Biochemist: The target is a DUF6894 domain-containing protein from Bradyrhizobium: MPRYYFDSRDNEKFVSDEIGVEVASLQEVKTLASTAMAELARDVLPGSVARRLAIEVRDEFGLLLSVCLRFEIEPARQIT

The starting binder is a nanobody: EVQLLESGGGLVQAGDSLRLSCAASGRTDSIYTMGWFRQAPGKEREFVAAIKRIAGRTYYADSVKGRFTISRDNAKNTVYLQMNSLKPEDTAIYYCAASSLFLIPNVEDENNYDYWGQGTQVTVSS

Where do they meet?

Structural biologist: Every structure and binding verdict here is a computed prediction, not a measurement. Numbering is sequential along each chain, with no antibody scheme. The target offers a loop around Asp17 to Val21, strand residues including Phe6, Ser8 and Lys13, and a helical face from Leu32 to Val44. The binder's CDR1 meets the loop, CDR2 reaches across strand and helix, and CDR3 covers a largely hydrophobic patch around target Ala36.

Biochemist: Each round builds on the best design so far, the parent. In CDR1, Ile31 grazes target Ile19. True or false: I31L is predicted to favor binding.

Structural biologist: False; it would disfavor binding. The variant has no reliable pose, and so light a contact doesn't explain the loss.

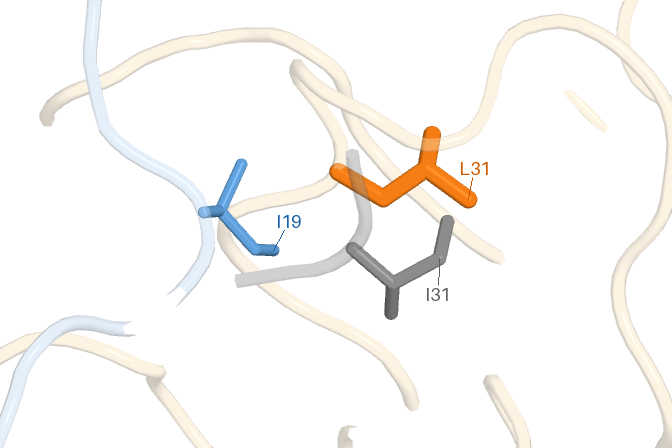
I31L beside target Ile19, with the old side chain gray, the new one orange and target residues blue. The close-ups each come from a single predicted structure, whose polar contacts are dashed; the discussion ignores those that don't recur across predictions.

Biochemist: In CDR2, Ala55 rests on target Leu40 while its backbone hydrogen-bonds to Ser8 and Lys13. Does A55D strengthen or weaken the modelled complex?

Structural biologist: Weakens it, leaving the pose uncertain. A carboxylate is probably costly to bury beside a leucine.

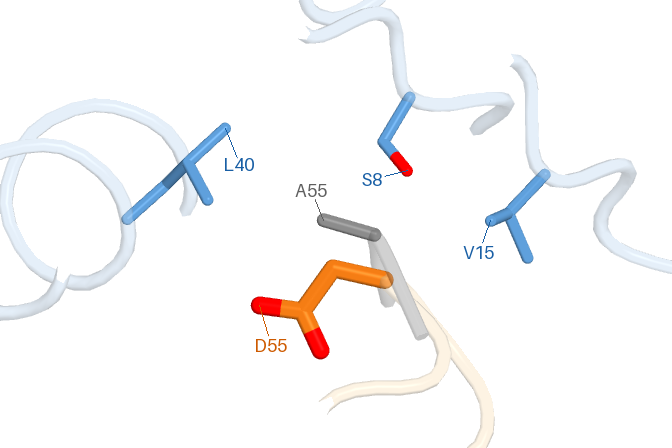
A55D with target Ser8, Val15 and Leu40.

Biochemist: Binder Asp29 brushes target Ile19, binder Gly56 skims Lys13 and Val15, and Phe102 in CDR3 nestles among target Phe6, Val21, Leu32 and Ala36. Is D29S/G56A/F102I a stronger or weaker predicted binder than the parent?

Structural biologist: Weaker, with no dependable pose. Isoleucine may fill that hydrophobic patch less well than the ring, but the three changes can't be separated.

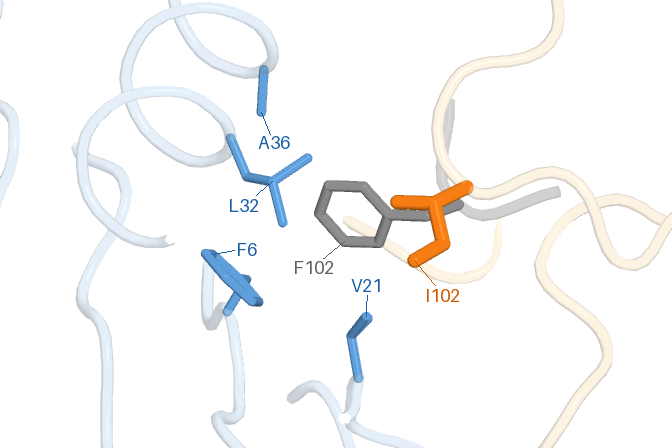
F102I laid onto the parent's pose, with target Phe6, Val21, Leu32 and Ala36.

Biochemist: Binder Tyr32 lies against target Asp17, Ile19 and Val21, hydrogen-bonding to Asp17 and the Gly20 backbone. In CDR3, Leu103 contacts target Thr35 and Ala36, and Ile104 just reaches Glu39. What's the verdict on Y32I/L103G/I104V?

Structural biologist: Unfavorable: weaker predicted binding, and no clear pose. All three side chains shrink, plausibly sacrificing packing as well as the tyrosine's hydrogen bonds.

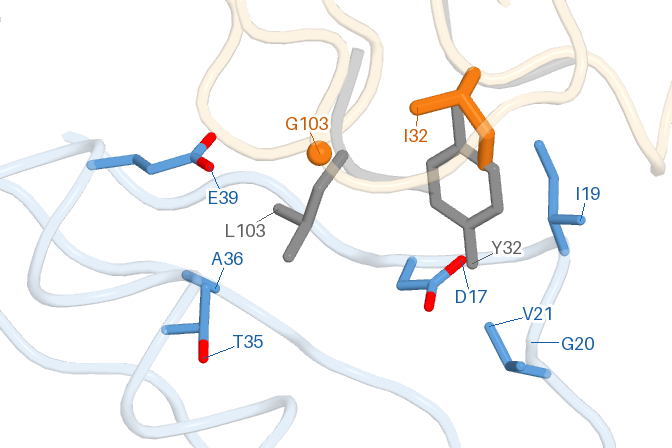
Y32I and L103G laid onto the parent's pose, with target Asp17, Ile19, Val21, Thr35 and Ala36.

Biochemist: Back to binder Gly56, which skims target Lys13 and Val15. Does G56S disrupt the predicted association?

Structural biologist: No, association is greatly promoted, and this becomes the parent. Ser56 only brushes Val15, so contacts don't explain the gain. Serine is less flexible than glycine and might steady CDR2.

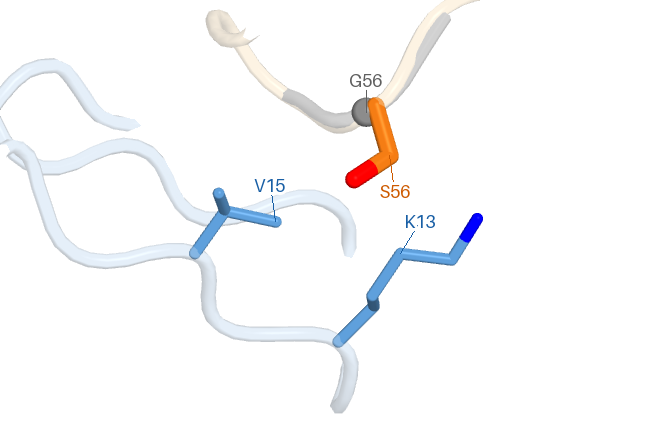
G56S with target Lys13 and Val15.

Biochemist: Its neighbor Arg57 leans on target Leu40 and Val44. True or false: R57L is expected to favor binding over the new parent.

Structural biologist: False; it would strongly disfavor binding. Leu57 contacts Leu40 and Asp43, and binder Lys52 gains a salt bridge to Asp43. However, binder Tyr32 loses its packing against Asp17, and Ala55 against Leu40. That suggests a costly shift across the interface.

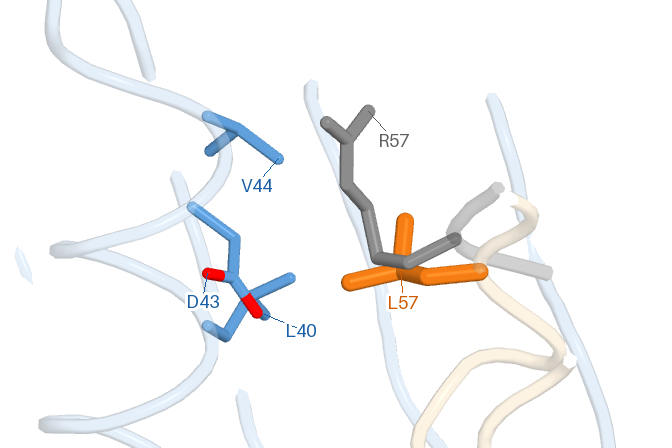
R57L with target Leu40, Asp43 and Val44.

Biochemist: Binder Ala55 meets target Ser8 and Leu40, Phe102 occupies the hydrophobic patch, and Leu103 sits on Thr35 and Ala36. Does A55G/F102L/L103R strengthen or weaken the modelled complex?

Structural biologist: Weakens it sharply, and no trustworthy pose emerges. Trimming two nonpolar side chains and putting a charge on a third probably erodes the hydrophobic contact.

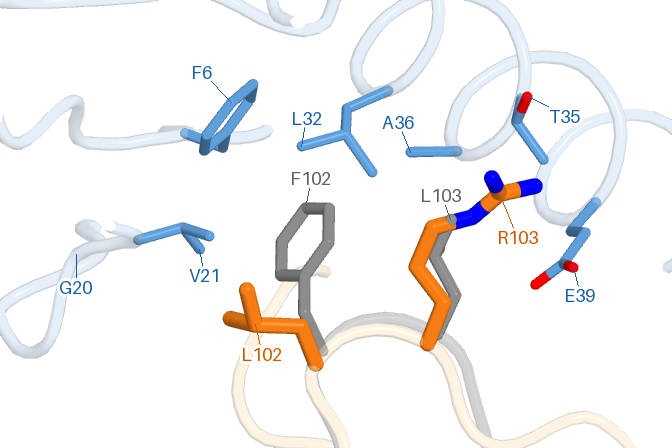
F102L and L103R laid onto the parent's pose, with target Phe6, Val21, Leu32, Thr35 and Ala36.

Biochemist: Ile54 in CDR2 lightly touches target Ser8, Ala36 and Ile55. Is I54Y a stronger or weaker predicted binder?

Structural biologist: Much weaker, without a settled pose. A tyrosine ring may be too bulky between the target's strands and helix.

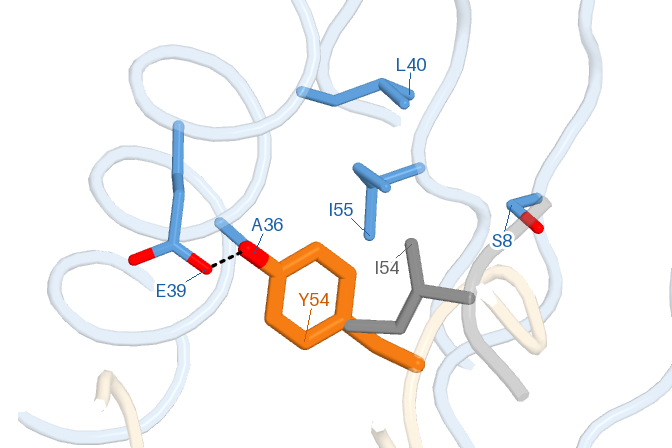
I54Y with target Ser8, Ala36, Glu39, Leu40 and Ile55.

Biochemist: And the verdict on I54Q, replacing the same lightly engaged isoleucine?

Structural biologist: Unfavorable: far weaker predicted binding, again with an uncertain pose. Glutamine is slimmer than tyrosine, so bulk alone seems insufficient as an explanation. The position may need a compact, nonpolar side chain.

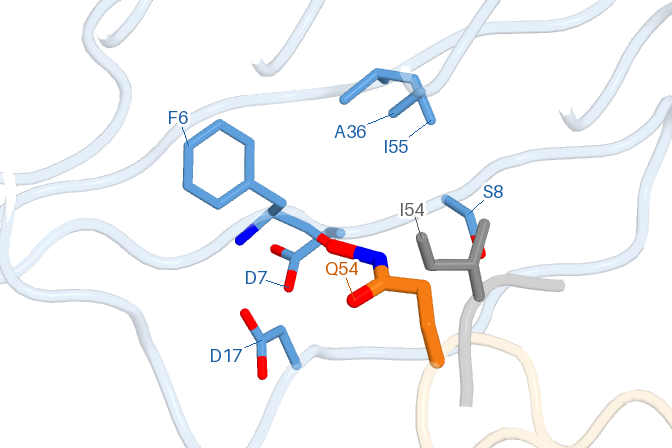
I54Q with target Phe6, Ser8, Asp17, Ala36 and Ile55.

Biochemist: Binder Arg53 lies on target Ile19, Arg57 on Leu40 and Val44, and Leu101 in CDR3 has no consistent partner. Does R53K/R57L/L101R disrupt the predicted association?

Structural biologist: No, association is promoted, and all three changes carry forward. Lys53 forms a salt bridge with target Glu18 and hydrogen-bonds to the Ser16 backbone. Leu57 keeps Leu40 and Val44, while Arg101 finds no steady contact. Binder Ala55 loses its packing against Leu40, and binder Lys52 approaches the like-charged target Arg42. The lysine's new bonds may help, but no change gets individual credit. R57L alone hurt this same parent, so context matters.

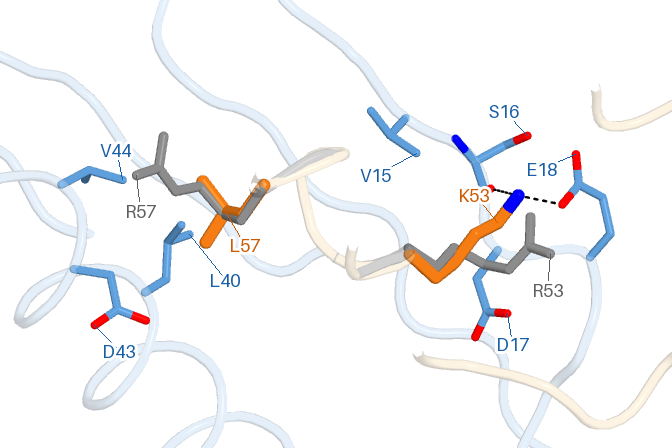
R53K and R57L with target Ser16, Glu18, Leu40 and Val44.

Biochemist: Binder Leu103 now rests against target Thr35, Ala36 and Glu39. True or false: L103F is predicted to favor binding.

Structural biologist: False; it would heavily disfavor binding. There's no reliable pose, but a rigid ring may not fit against the helix as leucine does.

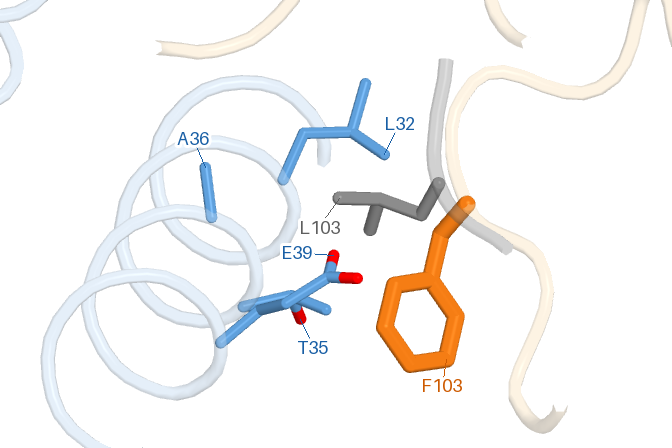
L103F with target Leu32, Thr35, Ala36 and Glu39.

Biochemist: Binder Ala55 has backbone hydrogen bonds to target Ser8 and Lys13. Does A55G strengthen or weaken the modelled complex?

Structural biologist: Weakens it greatly. Gly55 keeps those bonds, so the contacts don't account for it. Perhaps glycine loosens the loop, making it costlier to order.

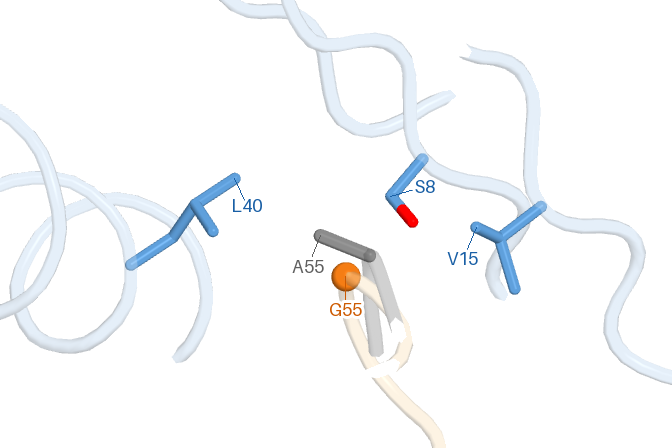
A55G with target Ser8, Val15 and Leu40.

Biochemist: Binder Tyr32 bonds to target Asp17 and Gly20, Ile54 grazes Ser8, Ala36 and Ile55, and Leu103 lies along the target's helix. Is Y32F/I54L/L103R a stronger or weaker predicted binder?

Structural biologist: Far weaker, with no convincing pose. Losing the tyrosine's hydroxyl, altering the branching at 54 or adding charge at 103 could each contribute.

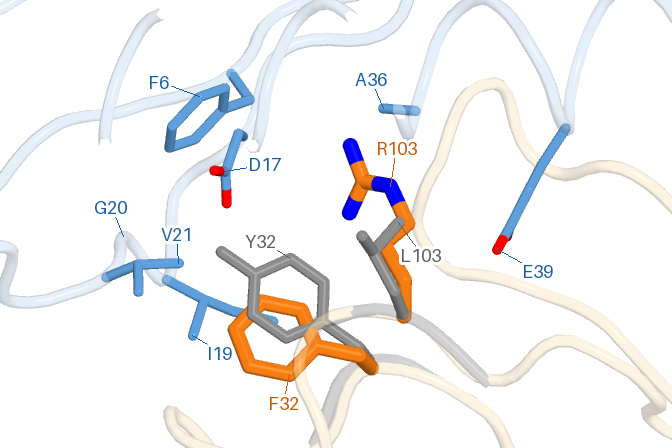
Y32F and L103R laid onto the parent's pose, with target Asp17, Ile19, Gly20, Ala36 and Glu39.

Biochemist: Binder Phe102 still sits among target Phe6, Val21, Leu32 and Ala36. What's the verdict on F102Y?

Structural biologist: Unfavorable: much weaker predicted binding, and the pose is unresolved. Only a hydroxyl is added, so the patch probably lacks the room or a hydrogen-bond partner for it.

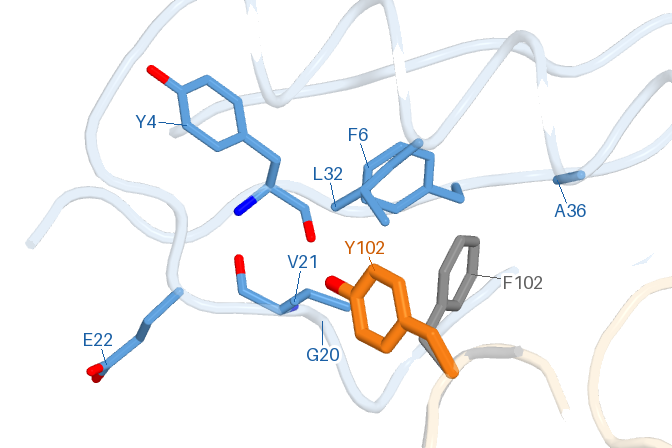
F102Y with target Phe6, Val21, Leu32 and Ala36.

Biochemist: In CDR2, Lys53 engages target Ser16 and Glu18, Ser56 skims Lys13 and Val15, and Leu57 covers Leu40 and Val44. Does K53R/S56E/L57R disrupt the predicted association?

Structural biologist: Yes, severely. Glu56 gains a salt bridge to Lys13 and packing against Val15, and Arg57 keeps Leu40 and Val44, but Arg53 trades the lysine's polar bonds for Ile19. That trade, or a poor fit of glutamate in the loop, may outweigh the new salt bridge.

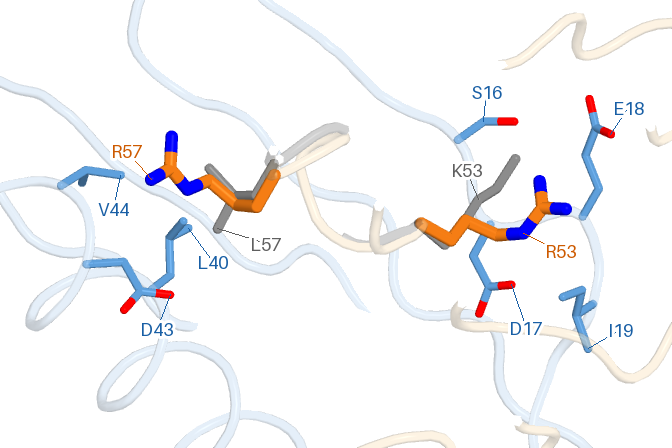
K53R and L57R with target Ser16, Glu18, Ile19, Leu40 and Val44.

Biochemist: Binder Asp29 just reaches target Ile19. True or false: D29S alone is expected to favor binding.

Structural biologist: False; binding would be about the same, so the parent stays. Ser29 brushes Ile19 too, suggesting a peripheral position.

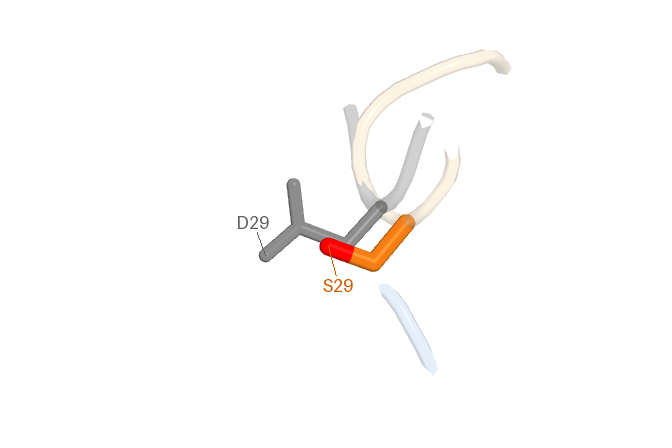
D29S, with no target residue close enough to draw.

Biochemist: Binder Ile104 makes glancing contact with target Glu39. Does I104L strengthen or weaken the modelled complex?

Structural biologist: Strengthens it, and the change is kept. Leu104 makes a backbone hydrogen bond to Glu39. Moving the side chain's branch farther from the backbone may allow a closer approach.

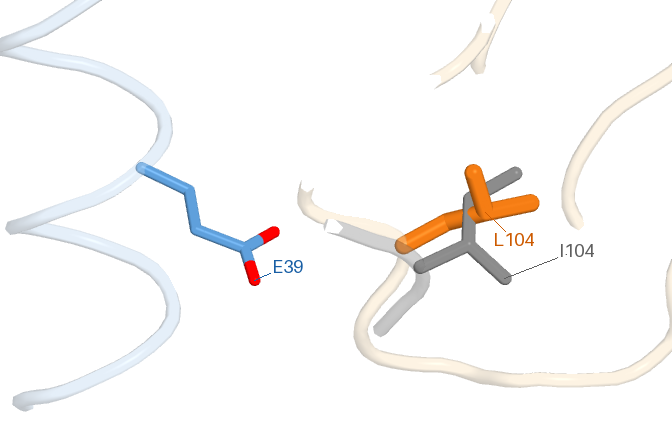
I104L with target Glu39.

Biochemist: Which design comes out best?

Structural biologist: The one carrying R53K/G56S/R57L/L101R/I104L, with a confidently modelled interface and far better predicted binding than the start: EVQLLESGGGLVQAGDSLRLSCAASGRTDSIYTMGWFRQAPGKEREFVAAIKKIASLTYYADSVKGRFTISRDNAKNTVYLQMNSLKPEDTAIYYCAASSRFLLPNVEDENNYDYWGQGTQVTVSS

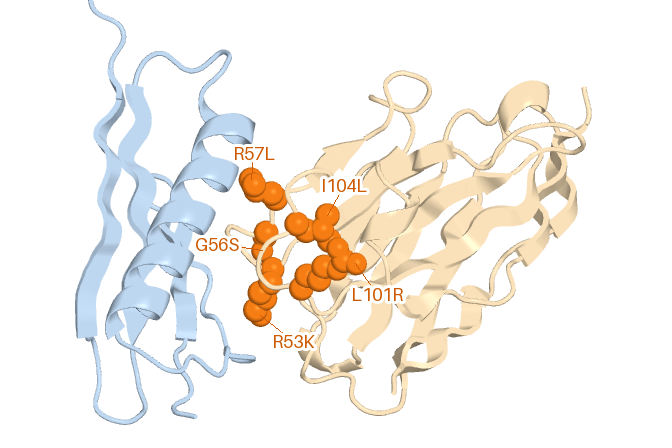
The final complex, with the target pale blue, the binder pale orange and side chains that differ from the start as orange spheres.

Biochemist: So what does this target want from a binder?

Structural biologist: The predictions favor a closely fitted hydrophobic center: binder Phe102 against target Phe6, Val21, Leu32 and Ala36, Leu103 along the helix, and Leu57 on Leu40 and Val44, though that leucine is favored only in the company of Lys53 and Arg101.

Polar contacts surround it. Binder Tyr32 bonds to target Asp17 and Gly20, and Tyr59 to Asp43. In the final model, binder Lys53 bonds to the Ser16 backbone and rests on Val15, without the Glu18 salt bridge. Binder Lys52 pairs with target Glu39 despite nearby Arg42, and the backbones of binder Leu104 and Pro105 bond to Glu39 and Arg42 respectively.

In CDR2, the predictions favor isoleucine at 54, alanine at 55 and serine at 56, so light contact doesn't mean a position is free to vary. They disfavor polar replacements at 54, glycine or aspartate at 55, leucine at 31, a hydroxyl on the ring at 102 and phenylalanine at 103.